Engineer: The target is a DUF433 domain-containing protein from Archaea.

Target sequence: MELIEMDPEVCGGKPILKGTRITVKLILEVLANGWTIEDIMEEYELTREQIIHAIKYAESILEKVRAVKL

Starting minibinder: MKERVEKLIDLALDSDEAEEFFEKMNEAISLLENSKEERYKRLFEDMSLYSVAIYVLLEETGDFKGLVKPNAEVVRRKFKKIANQ

Co-folded model of the target and the binder:
């Protein structure tokens, strides 16, 4: 089951949480700014699982980039 | 445990170098990993996700200080508040 989608008509095709307009990058940025998981859940009406999935998606993309650099 | 974790949080957020930041963050996260206390389970999760977010954003921007320093005091307070619940 995919919780992340890329739709050219939504946020310029950036990875978003499926069914929302919330980008994976926004989740990363608010975490970096000191938001807790509960803050994000309340503000954006997201589940804990959606937030964790967004971060794991970002990490998996980074791992793929590192593998190609060999 | 609490005192050691809070010291490591301070060392990480006060660091000028990404390598030291991650070293201290990972050490703190490791201390929390198997805790049975709810506050430390929350802290483990929040610190882990924050660390990954900084790591990913650092790969995009290359600007460690620009990512961490502007919000370091906000982040410090949030983590210490959780640790003191």
């Amino acid at each position: 089951m995919e919780l992340i989608e890329m739709d050219p008509e939504v946020c310029g095709g950036k990875p978003i949480l499926k069914g929302t307009r919330i980008t994976v990058k926004l989740i990363l940025e608010v975490l970096a700014n000191g938001w807790t998981i509960e803050d994000i859940m309340e503000e954006y009406e997201l589940t804990r699982e959606q937030i964790i999935h967004a971060i794991k998606y970002a990490e998996s993309i980074l791992e793929k980039v590192r593998a190609v650099k060999l | 445990m609490k005192e050691r974790v809070e010291k490591l949080i301070d060392l990480a957020l006060d660091s000028d170098e990404a390598e030291e930041f991650f070293e201290k963050m990972n050490e703190a996260i490791s201390l929390l990993e198997n805790s049975k206390e709810e506050r430390y389970k929350r802290l483990f999760e929040d610190m882990s996700l924050y660390s990954v977010a900084i790591y990913v954003l650092l790969e995009e921007t290359g600007d460690f200080k620009g990512l961490v320093k502007p919000n370091a005091e906000v982040v410090r307070r949030k983590f210490k508040k959780i640790a003191n619940q």

Analyst: All structures and outcomes here are computed predictions, not measurements.

Engineer: Binder Y55, in helix 3, lies against target L62 and hydrogen-bonds to R66. What does Y55P do?

Analyst: It ranks far below the starting design, and no reliable pose emerges. Proline probably disrupts the helix as well as removing the tyrosine's contacts.

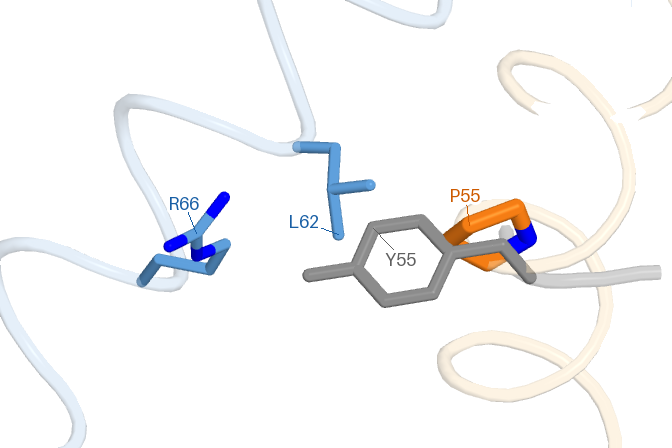
Y55P beside target L62 and R66, with the old side chain gray, the new one orange and target residues blue. Each close-up shows one of several predicted models, with close polar atoms joined by dashes; a bond that most other predictions lack is treated as absent in the text.

Engineer: On the same helix, E45 touches target I37 and forms a salt bridge with R48. How does E45Y fare?

Analyst: Predicted affinity is much lower. The binder's placement is uncertain, but a neutral ring cannot keep the charge pairing, which may explain the drop.

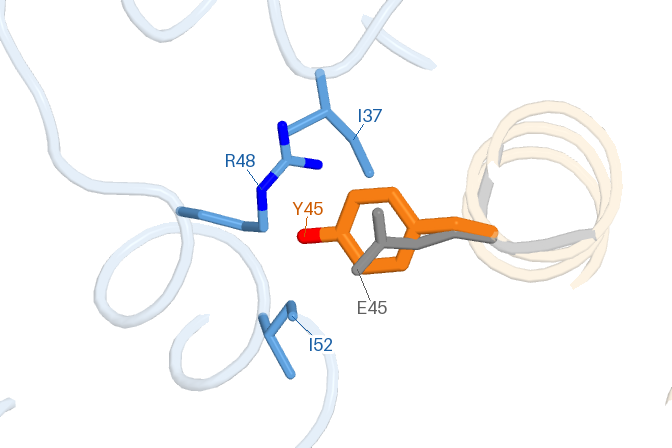
E45Y laid onto the parent sequence's pose, with target I37, R48 and I52.

Engineer: Binder A53 sits against target L28 and L31. What about A53M?

Analyst: That replacement is predicted to be strongly deleterious. There is no trustworthy pose, though methionine plausibly needs more room than this spot offers.

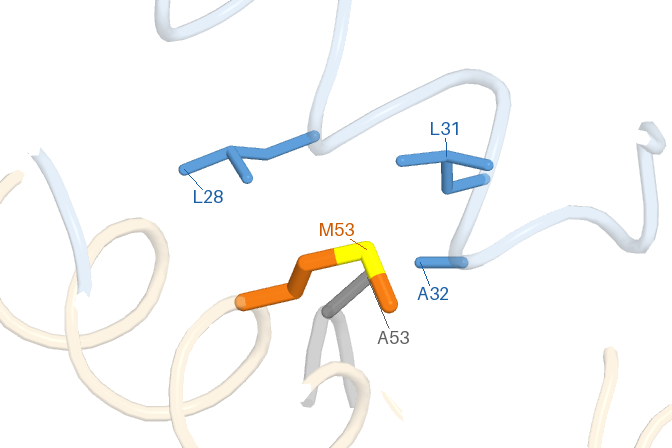
A53M with target L28, L31 and A32.

Engineer: N71, in a binder loop, touches and hydrogen-bonds to target N33. What happens with N71L?

Analyst: It is predicted to be neutral and is not kept. The pose shifts, and leucine meets target L31 and A32. Binder E45 loses its salt bridge to target R48 while binder D46 gains one, so gains and losses may cancel.

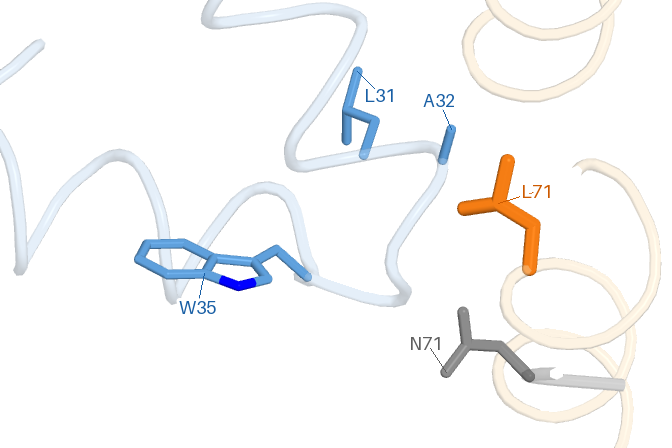
N71L with target L31, A32 and W35, the old binder laid onto the new pose.

Engineer: Back in helix 3, L57 rests on target L28 and E29. And L57F?

Analyst: The mutant ranks lower. Its pose is too uncertain to read, but a rigid aromatic ring may fit less well than leucine.

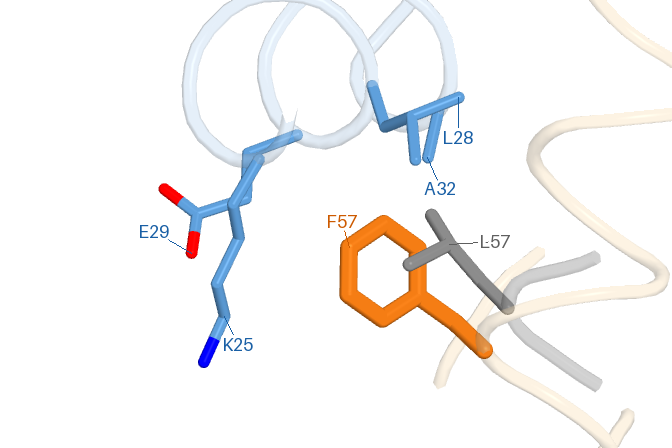
L57F with target K25, L28, E29 and A32.

Engineer: Binder E60 makes a salt bridge with target K25. What is the effect of E60L?

Analyst: It is expected to be a weaker binder. No dependable pose is available, but leucine cannot pair with lysine's positive charge, a likely cost.

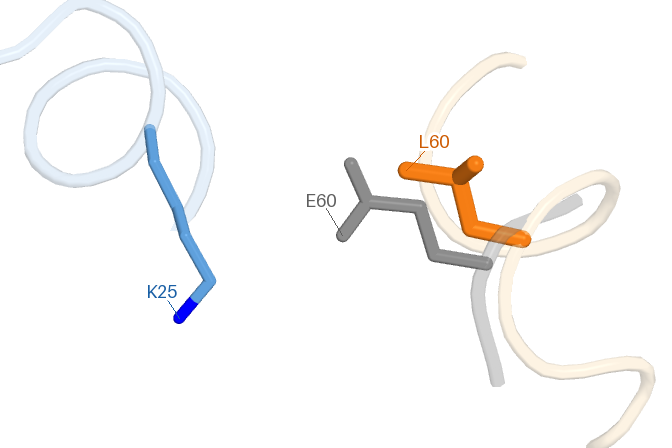
E60L with target K25.

Engineer: What if binder Y55, with its contacts to target L62 and R66, undergoes the replacement Y55R?

Analyst: This mutant ranks far higher and becomes the parent sequence. Arginine keeps the contact with target L62 and adds a salt bridge to target E59. Its long stem and charged tip seem to suit this mixed surface, despite the nearby positive charge of target R66.

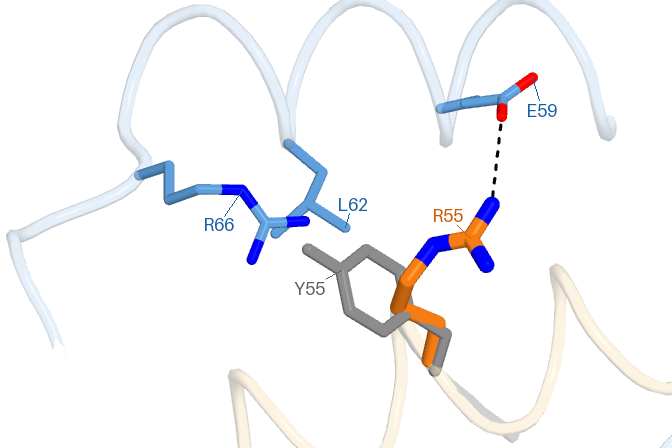
Y55R with target E59, L62 and R66.

Engineer: In that parent sequence, A53 still touches target L28 and L31. How does A53G compare?

Analyst: Predicted affinity falls sharply. Glycine only grazes target L28, and target L31 now meets binder Y50 instead of L49. Alanine's methyl group probably fills a space too small for methionine, and glycine may also loosen the helix.

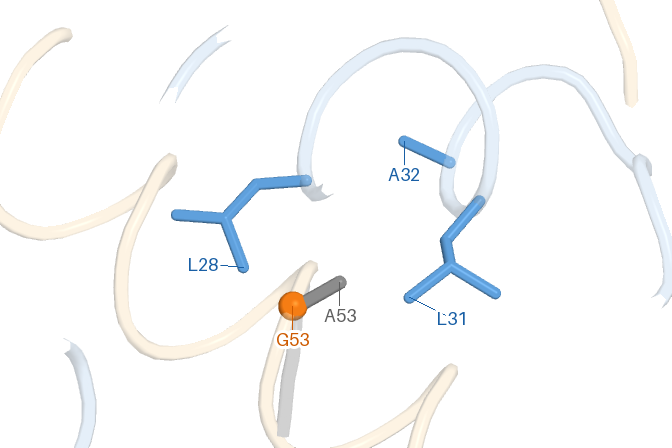
A53G with target L28, L31 and A32.

Engineer: Binder D46, also in helix 3, contacts target T36 and I37 and hydrogen-bonds to the I37 backbone. What does D46Y give?

Analyst: It is predicted to be deleterious. Tyrosine lies against target W35 and T36 and hydrogen-bonds to the backbone of G34 and W35. These bonds apparently do not make up for the one lost at I37.

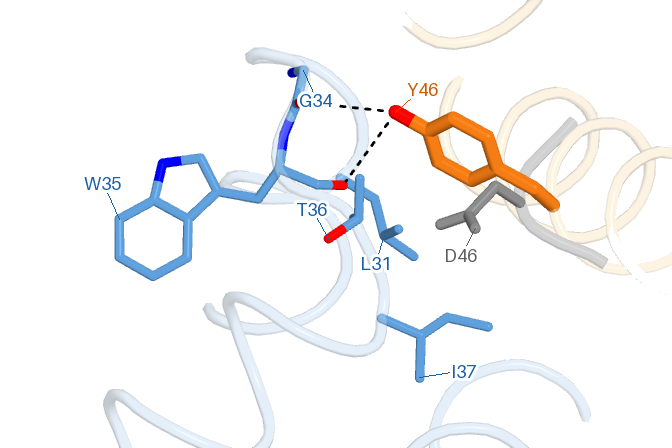
D46Y with target G34, W35, T36 and I37.

Engineer: Binder L57 now touches target K25 as well as L28 and E29. What about L57R?

Analyst: It ranks below the parent sequence. Arginine keeps target L28 and E29 but loses K25, and binder E60's salt bridge to that lysine disappears. The added positive charge may push the lysine away.

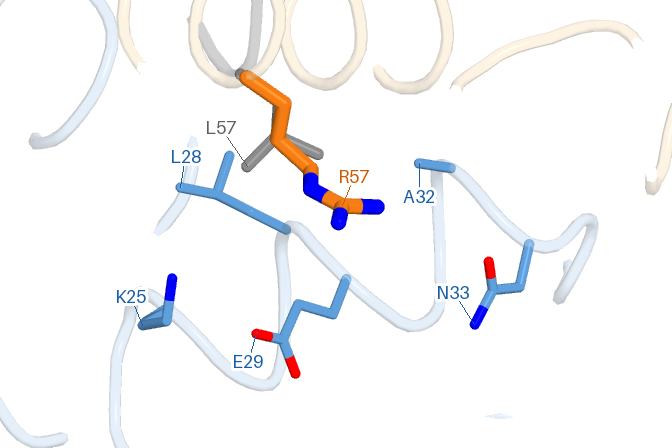
L57R with target K25, L28, E29, A32 and N33.

Engineer: And L57M, at that same contact with target K25, L28 and E29?

Analyst: Predicted affinity is lower. Methionine also keeps target L28 and E29 and loses K25. Since phenylalanine, arginine and methionine all fall short, leucine's branched shape probably matters beyond any effect of charge.

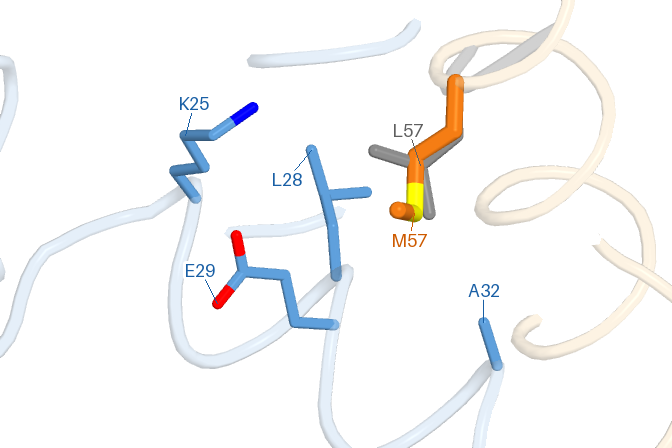
L57M with target K25, L28, E29 and A32.

Engineer: The binder's own E59, in helix 3, leans on target L62. How does E59V do?

Analyst: It ranks about level, so the parent sequence stays. Valine also touches target L62, suggesting that this contact does not need a charge.

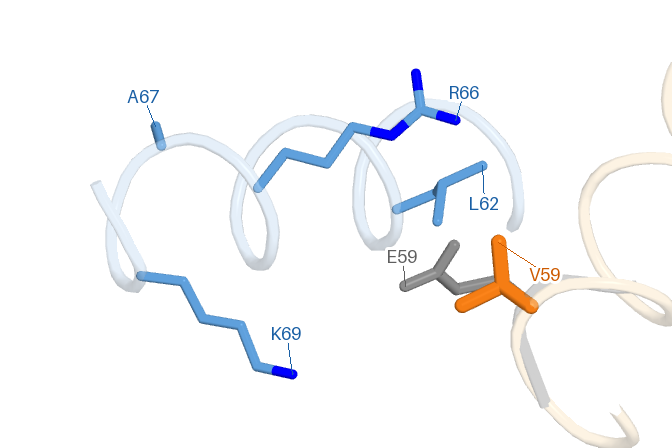
Binder E59V with target L62, R66, A67 and K69.

Engineer: Binder D46 touches target T36 and I37 and bonds to the I37 backbone. What follows from D46N?

Analyst: It is predicted to be beneficial and joins Y55R in the parent sequence. Asparagine keeps the T36 contact and the backbone bond, and adds a hydrogen bond to target E38, which binder R42 now touches too. A neutral amide of similar size probably suits this acidic neighbour better than aspartate does.

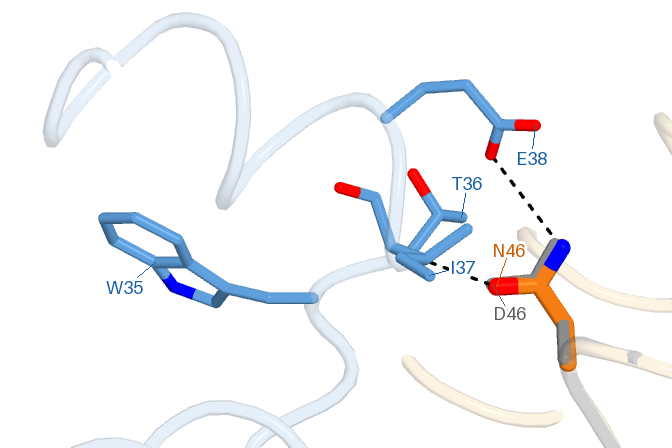
D46N with target W35, T36, I37 and E38.

Engineer: With binder N46 touching target T36 and bonded to I37 and E38, what does N46H do?

Analyst: That mutant is expected to be a much weaker binder. Histidine retains only target T36, losing both hydrogen bonds. Its ring probably cannot place polar atoms where the smaller amide does.

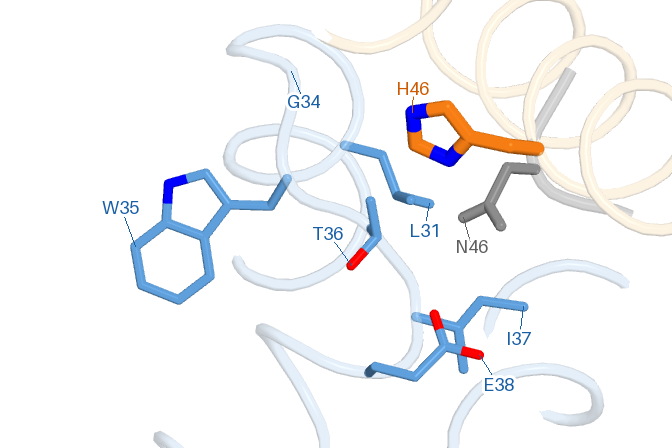
N46H with target W35, T36, I37 and E38.

Engineer: Y50, in binder helix 3, rests against target A32. What about Y50F?

Analyst: Predicted affinity is essentially unchanged, and tyrosine stays. Phenylalanine makes the same contact, so the hydroxyl seems dispensable.

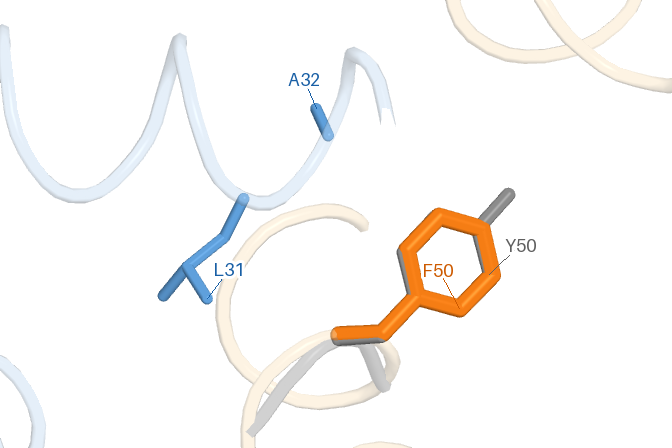
Y50F with target L31 and A32.

Engineer: Nearby, binder V52 touches target I55 and E59. How does V52N rank?

Analyst: About the same, and it is not carried forward. Asparagine gives up target I55 but hydrogen-bonds to target E59, while binder R55 and V56 lose contact with target L62. The polar gain may offset the lost packing.

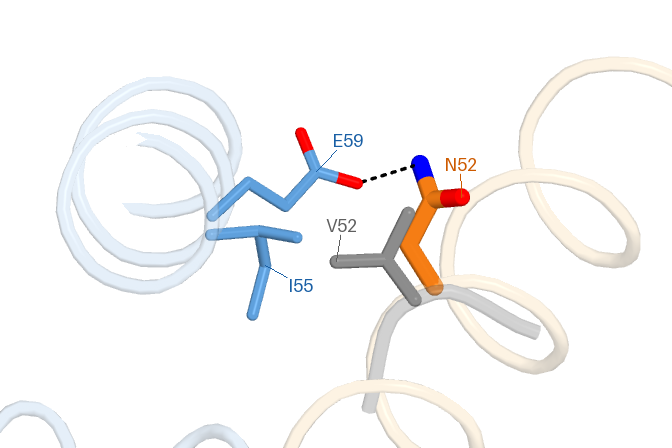
V52N with target I55 and E59.

Engineer: In the binder loop, N71 contacts and hydrogen-bonds to target N33. And N71S?

Analyst: It is predicted to be neutral, leaving the parent sequence in place. Serine keeps both interactions with target N33, so a smaller polar group appears sufficient.

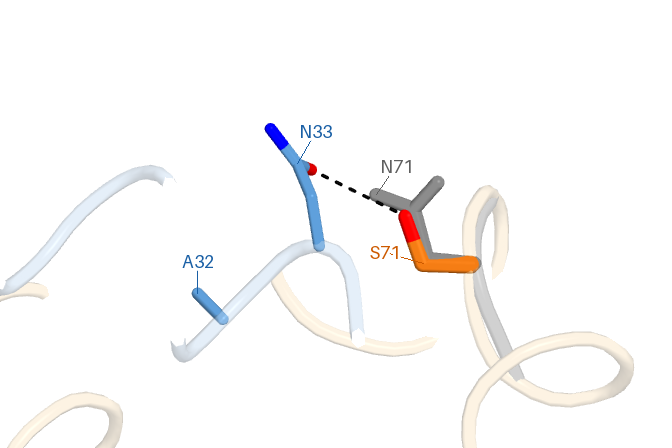
N71S with target A32 and N33.

Engineer: Which design ranks highest overall?

Analyst: Y55R+D46N, which ranks far above the start and has a confidently predicted interface.

Its sequence: MKERVEKLIDLALDSDEAEEFFEKMNEAISLLENSKEERYKRLFENMSLYSVAIRVLLEETGDFKGLVKPNAEVVRRKFKKIANQ

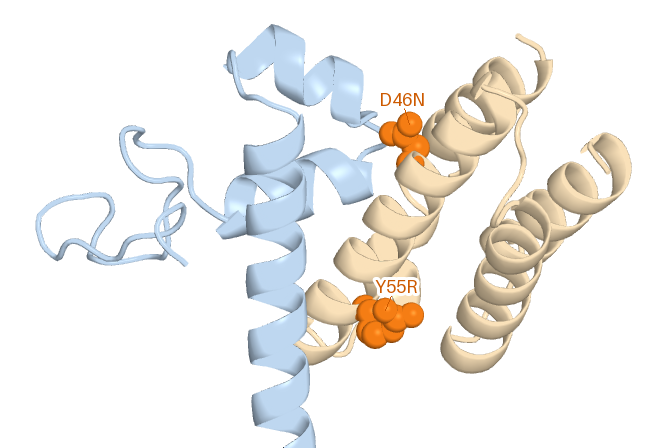
The whole complex, with the target pale blue, the binder pale orange and the Y55R+D46N side chains as orange spheres.

Engineer: What does this target want from a binder?

Analyst: The predictions favor a helix with a closely fitting nonpolar face. Binder L49, A53, V56 and L57 cover the patch around target L28, L31, I55 and A58, with alanine preferred at 53 and leucine at 57.

Around that face, they favor matched polar groups. Asparagine at binder 46 bonds to target E38 and the I37 backbone, while binder E45 and E60 pair with target R48 and K25, respectively. Arginine is preferred at binder 55, against target L62, although its salt bridge to target E59 is absent from the final model and may not be the whole explanation.

Binder positions 50, 52, 59 and 71 tolerate the replacements tried. The predictions disfavor proline at 55, glycine or methionine at 53, bulky rings at 46, larger or longer side chains at 57, and trading the glutamates at 45 and 60 for uncharged, hydrophobic residues.